Researcher: The target is a phage portal protein from Bacillota, possibly just one domain of it. Its site combines helices with a loop and adjoining strands, and the binder is an 88-residue minibinder.

Target sequence: MSKLSLFLKKNKKQRENVKYAATKSLCDENGNPLEWTIKPLTTAESEDIRESCTREIPMQGKPNVFRTTFDNRKYIAKLIASSVVEPNLYDKELQDSYGVMTPEELIVQMIDDPNEYNNFVDFITNNIGNSNINEEIEEAKN

Starting binder: SPDLEGYSRAEKRVILKKRLQFALGDFQEISGEFQQASKDFKDAVEHPGRVSKLEFKLDFENFVLVHKQLSDALADLIKNFKFFAAVS

The predicted pose of the binder on its target:
Amino acid sequence: MSKLSLFLKKNKKQRENVKYAATKSLCDENGNPLEWTIKPLTTAESEDIRESCTREIPMQGKPNVFRTTFDNRKYIAKLIASSVVEPNLYDKELQDSYGVMTPEELIVQMIDDPNEYNNFVDFITNNIGNSNINEEIEEAKN
Amino acid sequence: SPDLEGYSRAEKRVILKKRLQFALGDFQEISGEFQQASKDFKDAVEHPGRVSKLEFKLDFENFVLVHKQLSDALADLIKNFKFFAAVS
Repeated sequence: MSKLSLFLKKNKKQRENVKYAATKSLCDENGNPLEWTIKPLTTAESEDIRESCTREIPMQGKPNVFRTTFDNRKYIAKLIASSVVEPNLYDKELQDSYGVMTPEELIVQMIDDPNEYNNFVDFITNNIGNSNINEEIEEAKN
Repeated sequence: SPDLEGYSRAEKRVILKKRLQFALGDFQEISGEFQQASKDFKDAVEHPGRVSKLEFKLDFENFVLVHKQLSDALADLIKNFKFFAAVS
């Protein structure tokens, strides 16, 4: 058996979607906060989002020289919007009910409590994409 | 400046003055952006509950990035000043 064969895609564990209640202001018929379905982003998806939030500004005094700027708020909003599988943030009826045209705007309107918004951002970055094998091993030893 | 060989001293003065003005414009623009980046990071440090951990990290990274750009813009400004002074 080749050690290389263990690295094949068919042997790669798939990361699962998770449920998360993003805001107490959106509840089911029993008054329980609705759970959102959140997918883990791949490295490729994360890099595509990062690129879309990067702009190059030309220098006045150096022709053909550019400096980079990054839109932090747009990045955070796109990171959240790309992670959400349910609810469908592209649904026209949903967007219209909040008076917005993009998933990024919709997220901010649906989670209008800043503490809930920040907790959701941290959940996405820390709990889906922030698994540390070495930290997990160290915690198991305790 | 080697790219200005063949120009008269008067022509060099005009060109180098314009280059100095552009370098100063770049510095002023980036200085304004650094003021904003510094304020954003300072606010996040002083009020840690106002931003997510991700936003805090991004505010710091932007602060560092714009500081580097400002340092580079200052170096360019100094260089263009020296070229202009040499023909003035």

Modeller: Structures and outcomes here are all computed, with none measured by experiment. Each candidate carries swaps in the binder and is compared with the baseline, the best design so far. Partners of the swapped residues belong to the target.

Researcher: First come E33N, R50A and L65R. In helix 1, Glu33 salt-bridges target Arg67. Loop residue Arg50 hydrogen-bonds to Asn118 through its backbone, and Leu65 in helix 2 grazes Thr68. True or false: this candidate is predicted to outperform the start.

Modeller: False, the two would roughly tie, so the start stays. The bridge goes, as does binder Gln69's hydrogen bond to Arg67, and Arg65 only brushes Thr68 and Phe70. Ala50 keeps the backbone bond, which needs no particular side chain.

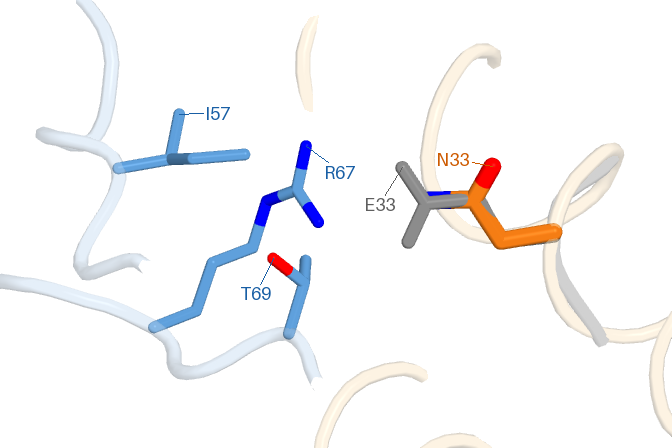
E33N beside target Ile57, Arg67 and Thr69, with the old side chain gray, the new one orange and target residues blue. Here and below, any dashes link polar atoms that lie close in one sampled model; the text goes by what most predictions agree on, which may be fewer bonds.

Researcher: Take F22N, D26N and N80Q. In helix 1, Phe22 lies against target Gln60 and Gly61, while Asp26 touches Met59 and Gln60 and bonds to the Gln60 and Gly61 backbone. Asn80 has no stable partner. Assess whether these damage predicted binding.

Modeller: They don't; predicted binding improves, making this the baseline. Both asparagines keep the packing, and Gln80 stays free. Asn26 drops the Gly61 bond, but binder Gly25 gains a backbone bond to Gln60. Small amides may let this loop settle closer, though no swap is isolated.

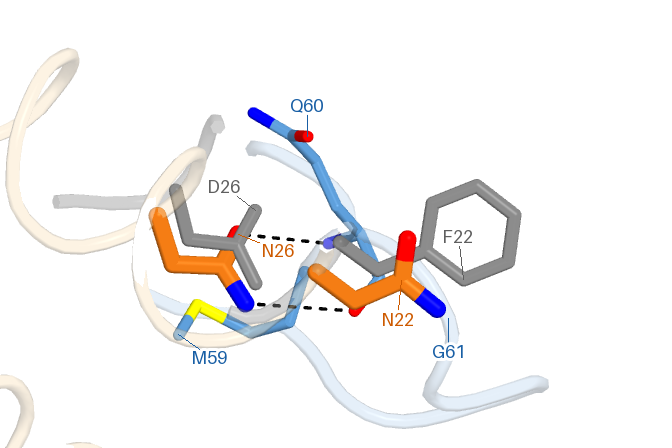
D26N and F22N beside target Met59, Gln60 and Gly61.

Researcher: Consider N22L, E29W and R50V. Asn22 meets the target loop, Glu29 in helix 1 salt-bridges Arg67, and Arg50 bonds to Asn118. Is this worth pursuing?

Modeller: No, it is predicted to bind worse. Leu22 loses Gly61, Trp29 trades the bridge for contact with Ile57, and Val50 keeps its bond. Binder Ile30 reaches Met59, but Gly25's bond disappears. The added nonpolar contact probably cannot repay the polar losses.

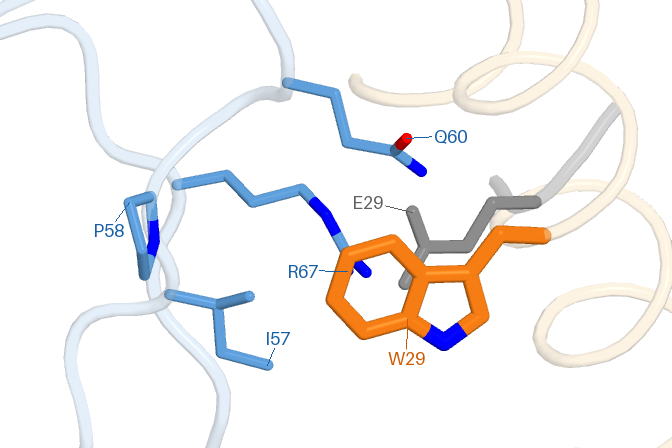
E29W beside target Ile57, Pro58, Gln60 and Arg67.

Researcher: In helix 2, take K53A, L54Y and L58F. Lys53 contacts target Asp122, Leu54 rests on Ile76 and Val121, and Leu58 on Asn72, Tyr75 and Ile76. Is modelled binding more or less avid?

Modeller: Much less avid, it seems. Ala53 keeps only its backbone bond. Tyr54 bonds to Asn72 and Asp122 and reaches Tyr75 and Thr125, but Phe58 leaves Tyr75 and Ile76 for Phe70. Two rings may overcrowd this hydrophobic patch.

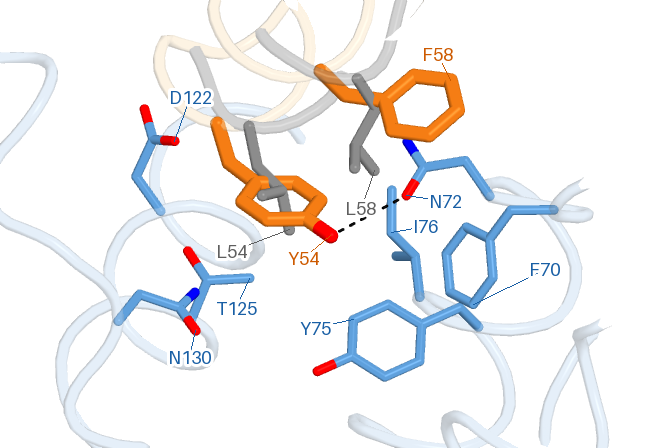
L54Y and L58F among target Phe70, Asn72, Tyr75, Ile76, Asp122 and Thr125.

Researcher: What is the expected effect of V14A, N22D and Q35K, all in helix 1? Only Asn22 has steady partners, target Gln60 and Gly61.

Modeller: Essentially no effect is expected, and the baseline stands. Asp22 keeps both contacts and the others make none, suggesting that either small polar residue fits at 22.

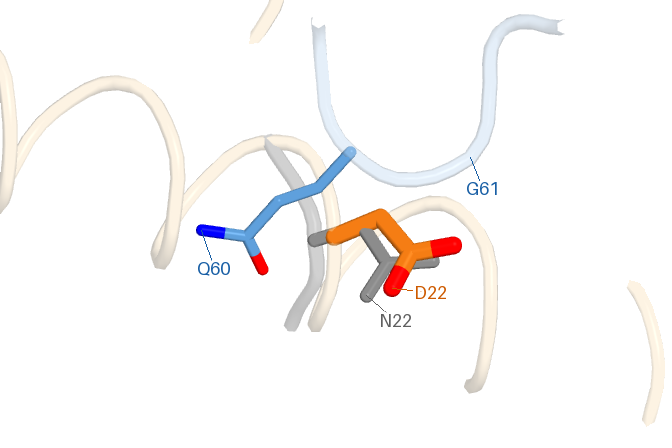
N22D beside target Gln60 and Gly61.

Researcher: Asn26 bonds to target Gln60, Glu55 in helix 2 touches Ile76 and bridges Arg73, and Leu58 sits on the hydrophobic patch. What happens with N26A, E55P and L58F?

Modeller: Predicted binding falls sharply, and no reliable placement emerges. Alanine lacks the amide, proline can distort a helix and phenylalanine adds bulk, so any could contribute.

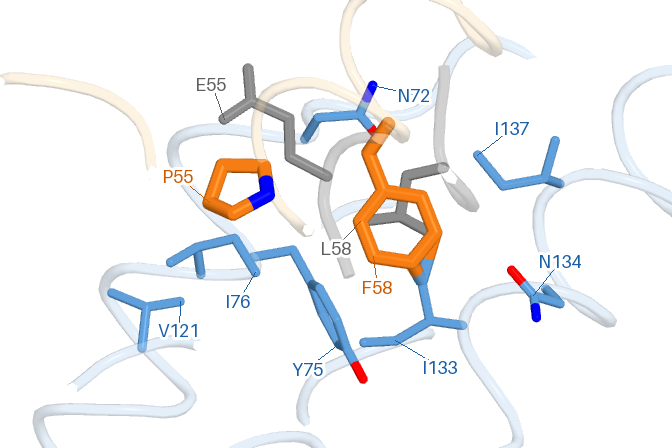
L58F and E55P near target Asn72, Tyr75, Ile76 and Val121.

Researcher: Now N22M, N26F and R50S. The asparagines lie against the target loop, and Arg50 bonds to Asn118. True or false: this would beat the baseline.

Modeller: False, it is predicted to fall far short, with its position on the target uncertain. Other residues keep the backbone bond at 50, so I suspect the bulky nonpolar pair facing the loop.

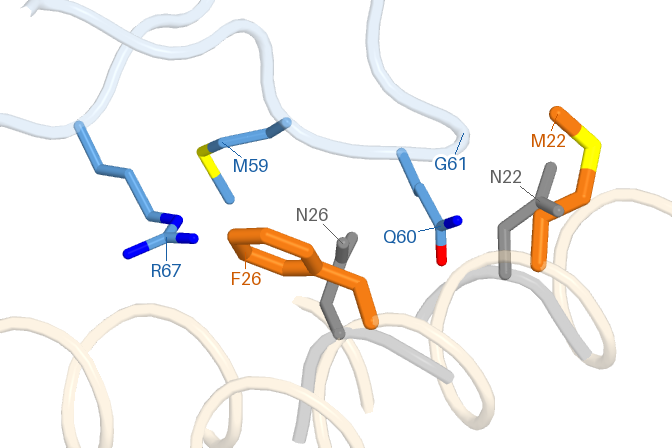
N26F and N22M near target Met59, Gln60, Gly61 and Arg67.

Researcher: Assess whether L54M, L58F and D59Y damage predicted binding. The leucines cover target Ile76, and neighbouring Asp59 skims Asn72.

Modeller: They do; predicted binding suffers badly, with no trustworthy pose. Phe58 again accompanies a large drop, hinting at a poor fit, though it never appears alone.

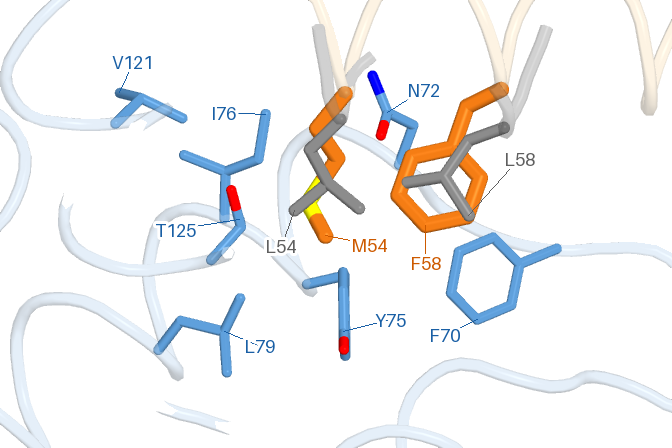
L54M and L58F near target Asn72, Tyr75, Ile76, Leu79 and Val121.

Researcher: Is the candidate with N26Q, I30L and K53R worth pursuing? Asn26 touches target Met59 and Gln60, Ile30 leans on Arg67, and Lys53 on Asp122.

Modeller: No, its modelled binding is weaker. Yet those contacts survive, and Arg53 adds Asn134 and a salt bridge to Glu138. The contacts leave this decline unexplained.

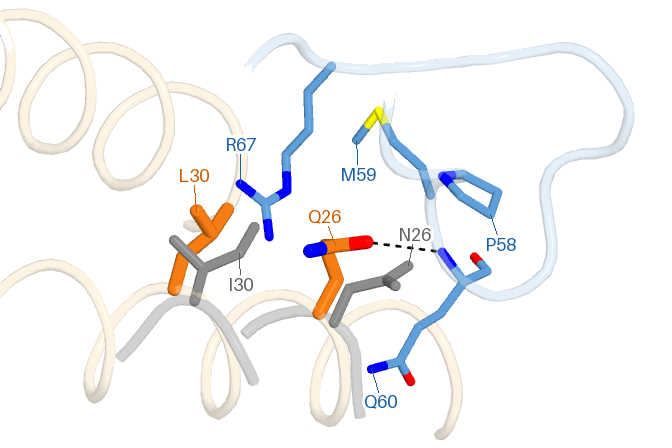
N26Q and I30L beside target Pro58, Met59, Gln60 and Arg67.

Researcher: Along helix 2, Asn62 grazes target Asn72, Gln69 hydrogen-bonds to Arg67 and the Thr68 backbone, and Asp76 salt-bridges Lys62. After N62D, Q69S and D76N, is binding more or less avid?

Modeller: Far less, by prediction. Asp62 still grazes Asn72, but Ser69 loses its partners and Asn76 hardly meets Lys62. Serine is probably too short, and neutral asparagine cannot form the bridge.

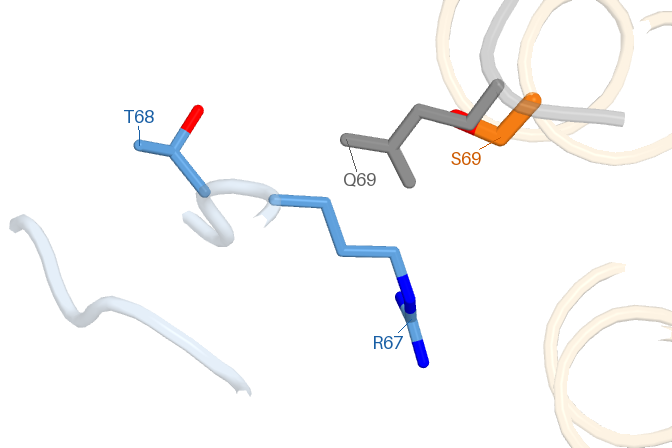
Q69S beside target Arg67 and Thr68.

Researcher: What is the expected effect of D59L, F60K and A75K in helix 2? Asp59 skims target Asn72, and the other two lack steady partners.

Modeller: They are expected to enhance binding, so this becomes the baseline. Leu59 still only skims Asn72 and neither lysine engages, so contacts don't account for the gain. Altered surface charge or helix stability might.

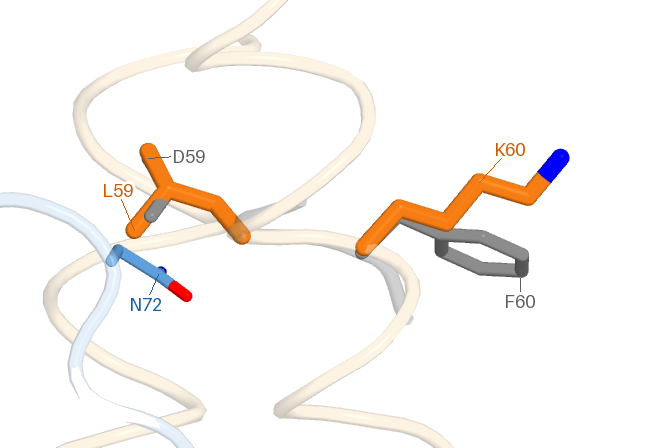
D59L and F60K near target Asn72.

Researcher: What happens with E29D, S52G and D76Y? Glu29 and Asp76 bridge target Arg67 and Lys62, while loop residue Ser52 touches Val121 and bonds to Asn118.

Modeller: Predicted binding goes down. Asp29 bonds to Gln60 instead, Tyr76 merely rests on Lys62, and Gly52 keeps only its backbone bond. Binder Leu54 also loses a backbone bond to Asp122. Breaking both bridges plausibly matters.

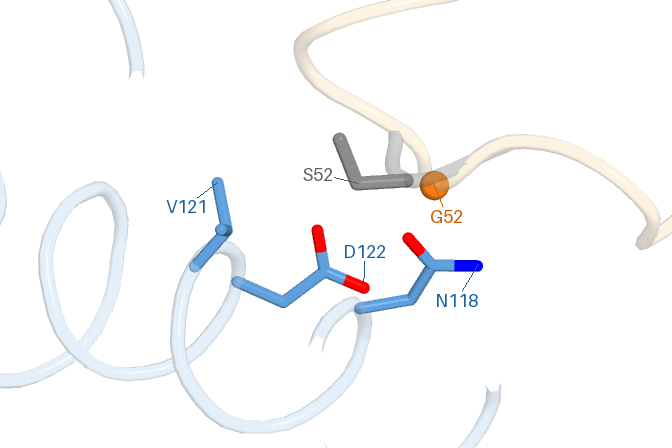
S52G beside target Asn118, Val121 and Asp122.

Researcher: Consider K53M, L54Q and D76N. Lys53 contacts target Asp122, Leu54 now covers Tyr75, Ile76, Val121 and Thr125, and Asp76 bridges Lys62. True or false: this would outperform the baseline.

Modeller: False, it is predicted to underperform by far. Met53 keeps its contacts, but Gln54 leaves Tyr75 and Ile76, and the bridge goes. A polar amide probably suits that patch poorly.

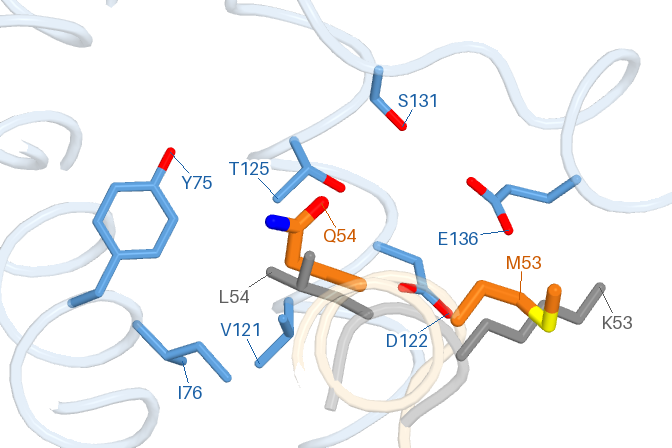
L54Q and K53M among target Tyr75, Ile76, Val121, Asp122 and Thr125.

Researcher: Assess whether E33L, R50F and L59Q damage predicted binding. Glu33 bridges target Arg67, Arg50 bonds to Asn118, and Leu59 brushes Asn72.

Modeller: They do; predicted binding suffers. Phe50 and Gln59 preserve their contacts, but the bridge and binder Gln69's bond to Arg67 vanish. Those same losses accompanied a tie with E33N, so they may not be the whole cause.

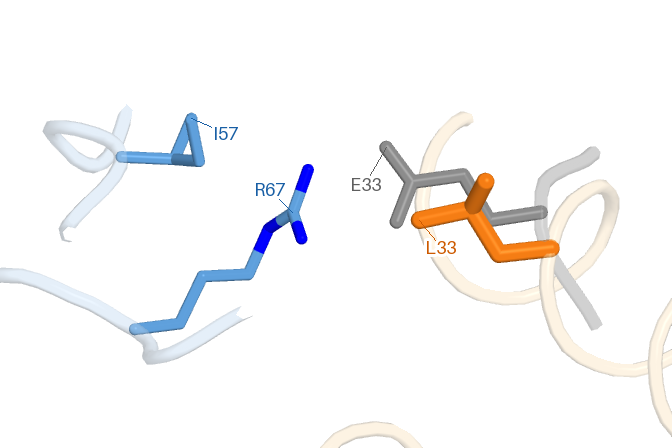
E33L beside target Ile57 and Arg67.

Researcher: Is the combination of E29S, S52A and D76Q worth pursuing? Glu29 and Asp76 bridge target Arg67 and Lys62, and Ser52 meets Asn118 and Val121.

Modeller: No, it is modelled to bind worse. Both bridges fade to glancing contacts. Ala52 still packs but loses its backbone bond, and binder Leu54 loses Val121 and Asp122. Missing charges and a shifted loop could both contribute.

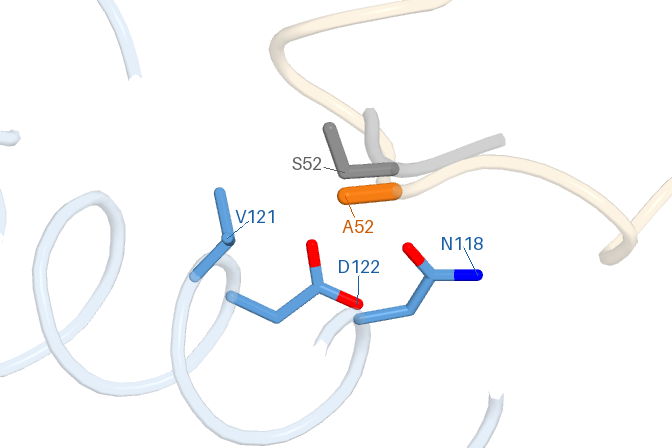
S52A beside target Asn118, Val121 and Asp122.

Researcher: Leu54, Glu55 and Leu58 all touch target Ile76. After L54F, E55A and L58R, is binding more or less avid?

Modeller: Much less in the prediction, which finds no dependable arrangement. Extra bulk and a charge on the hydrophobic patch are plausible causes.

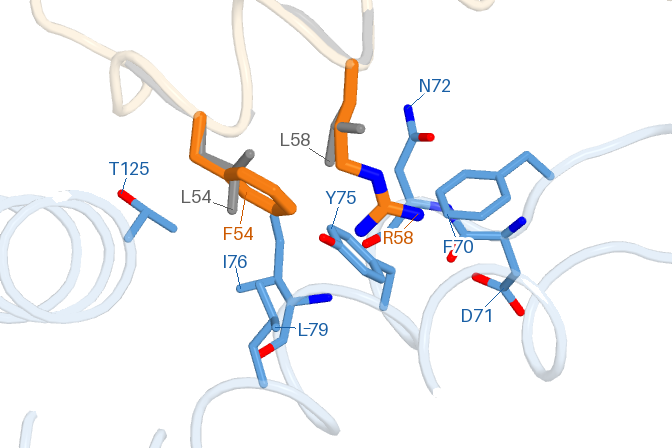
L58R and L54F, overlaid on the baseline pose, near target Phe70, Asn72, Tyr75 and Ile76.

Researcher: What is the expected effect of N26D, K53R and L54M? Asn26 bonds to target Gln60, Lys53 contacts Asp122, and Leu54 covers the patch.

Modeller: They are expected to diminish binding. Asp26 keeps its contacts and Arg53 bridges Asp122, but Met54 loses Tyr75, Val121 and its backbone bond. Leucine's branched shape may fit better.

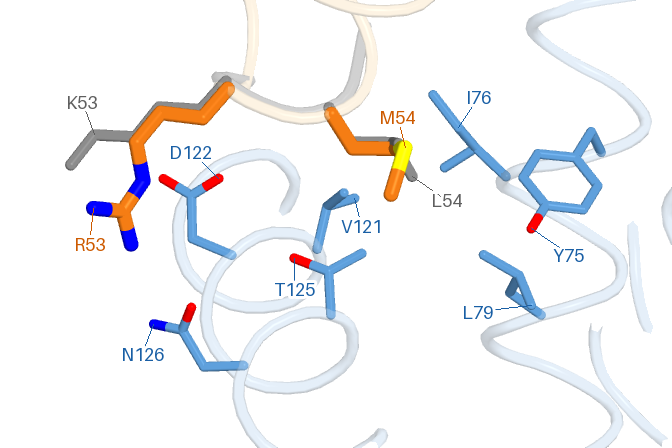
L54M and K53R among target Tyr75, Ile76, Val121, Asp122 and Thr125.

Researcher: Which design comes out best overall?

Modeller: The one carrying F22N, D26N, N80Q, D59L, F60K and A75K. It is predicted to bind far better than the start, with a confidently modelled interface.

Final binder: SPDLEGYSRAEKRVILKKRLQNALGNFQEISGEFQQASKDFKDAVEHPGRVSKLEFKLLKENFVLVHKQLSDALKDLIKQFKFFAAVS

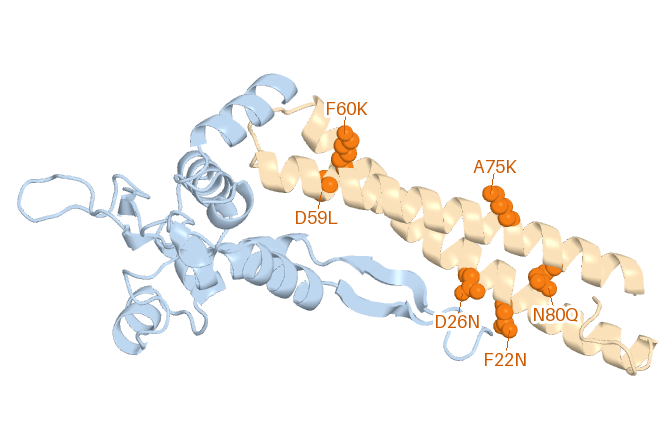
The whole final complex, target pale blue and binder pale orange, with side chains that differ from the start as orange spheres.

Researcher: What does this target want from a binder?

Modeller: The predictions favor leucines at binder positions 54 and 58, over the target patch around Tyr75, Ile76 and Val121. They favor small polar residues at 22 and 26, facing the target's Met59 to Gly61 loop, and serine at 52 beside its Asn118. Binder Glu29 and Asp76 pair with target Arg67 and Lys62, and binder Gln69 reaches the strand at Arg67 and Thr68. Binder Glu33's bridge looks less essential, and position 50 bonds through its backbone.

Because swaps come in groups, single effects remain inferences. Still, the predictions argue against aromatic, polar or charged replacements for those leucines, bulky nonpolar residues against the loop, shortening binder Gln69, and removing the acids at 29 and 76.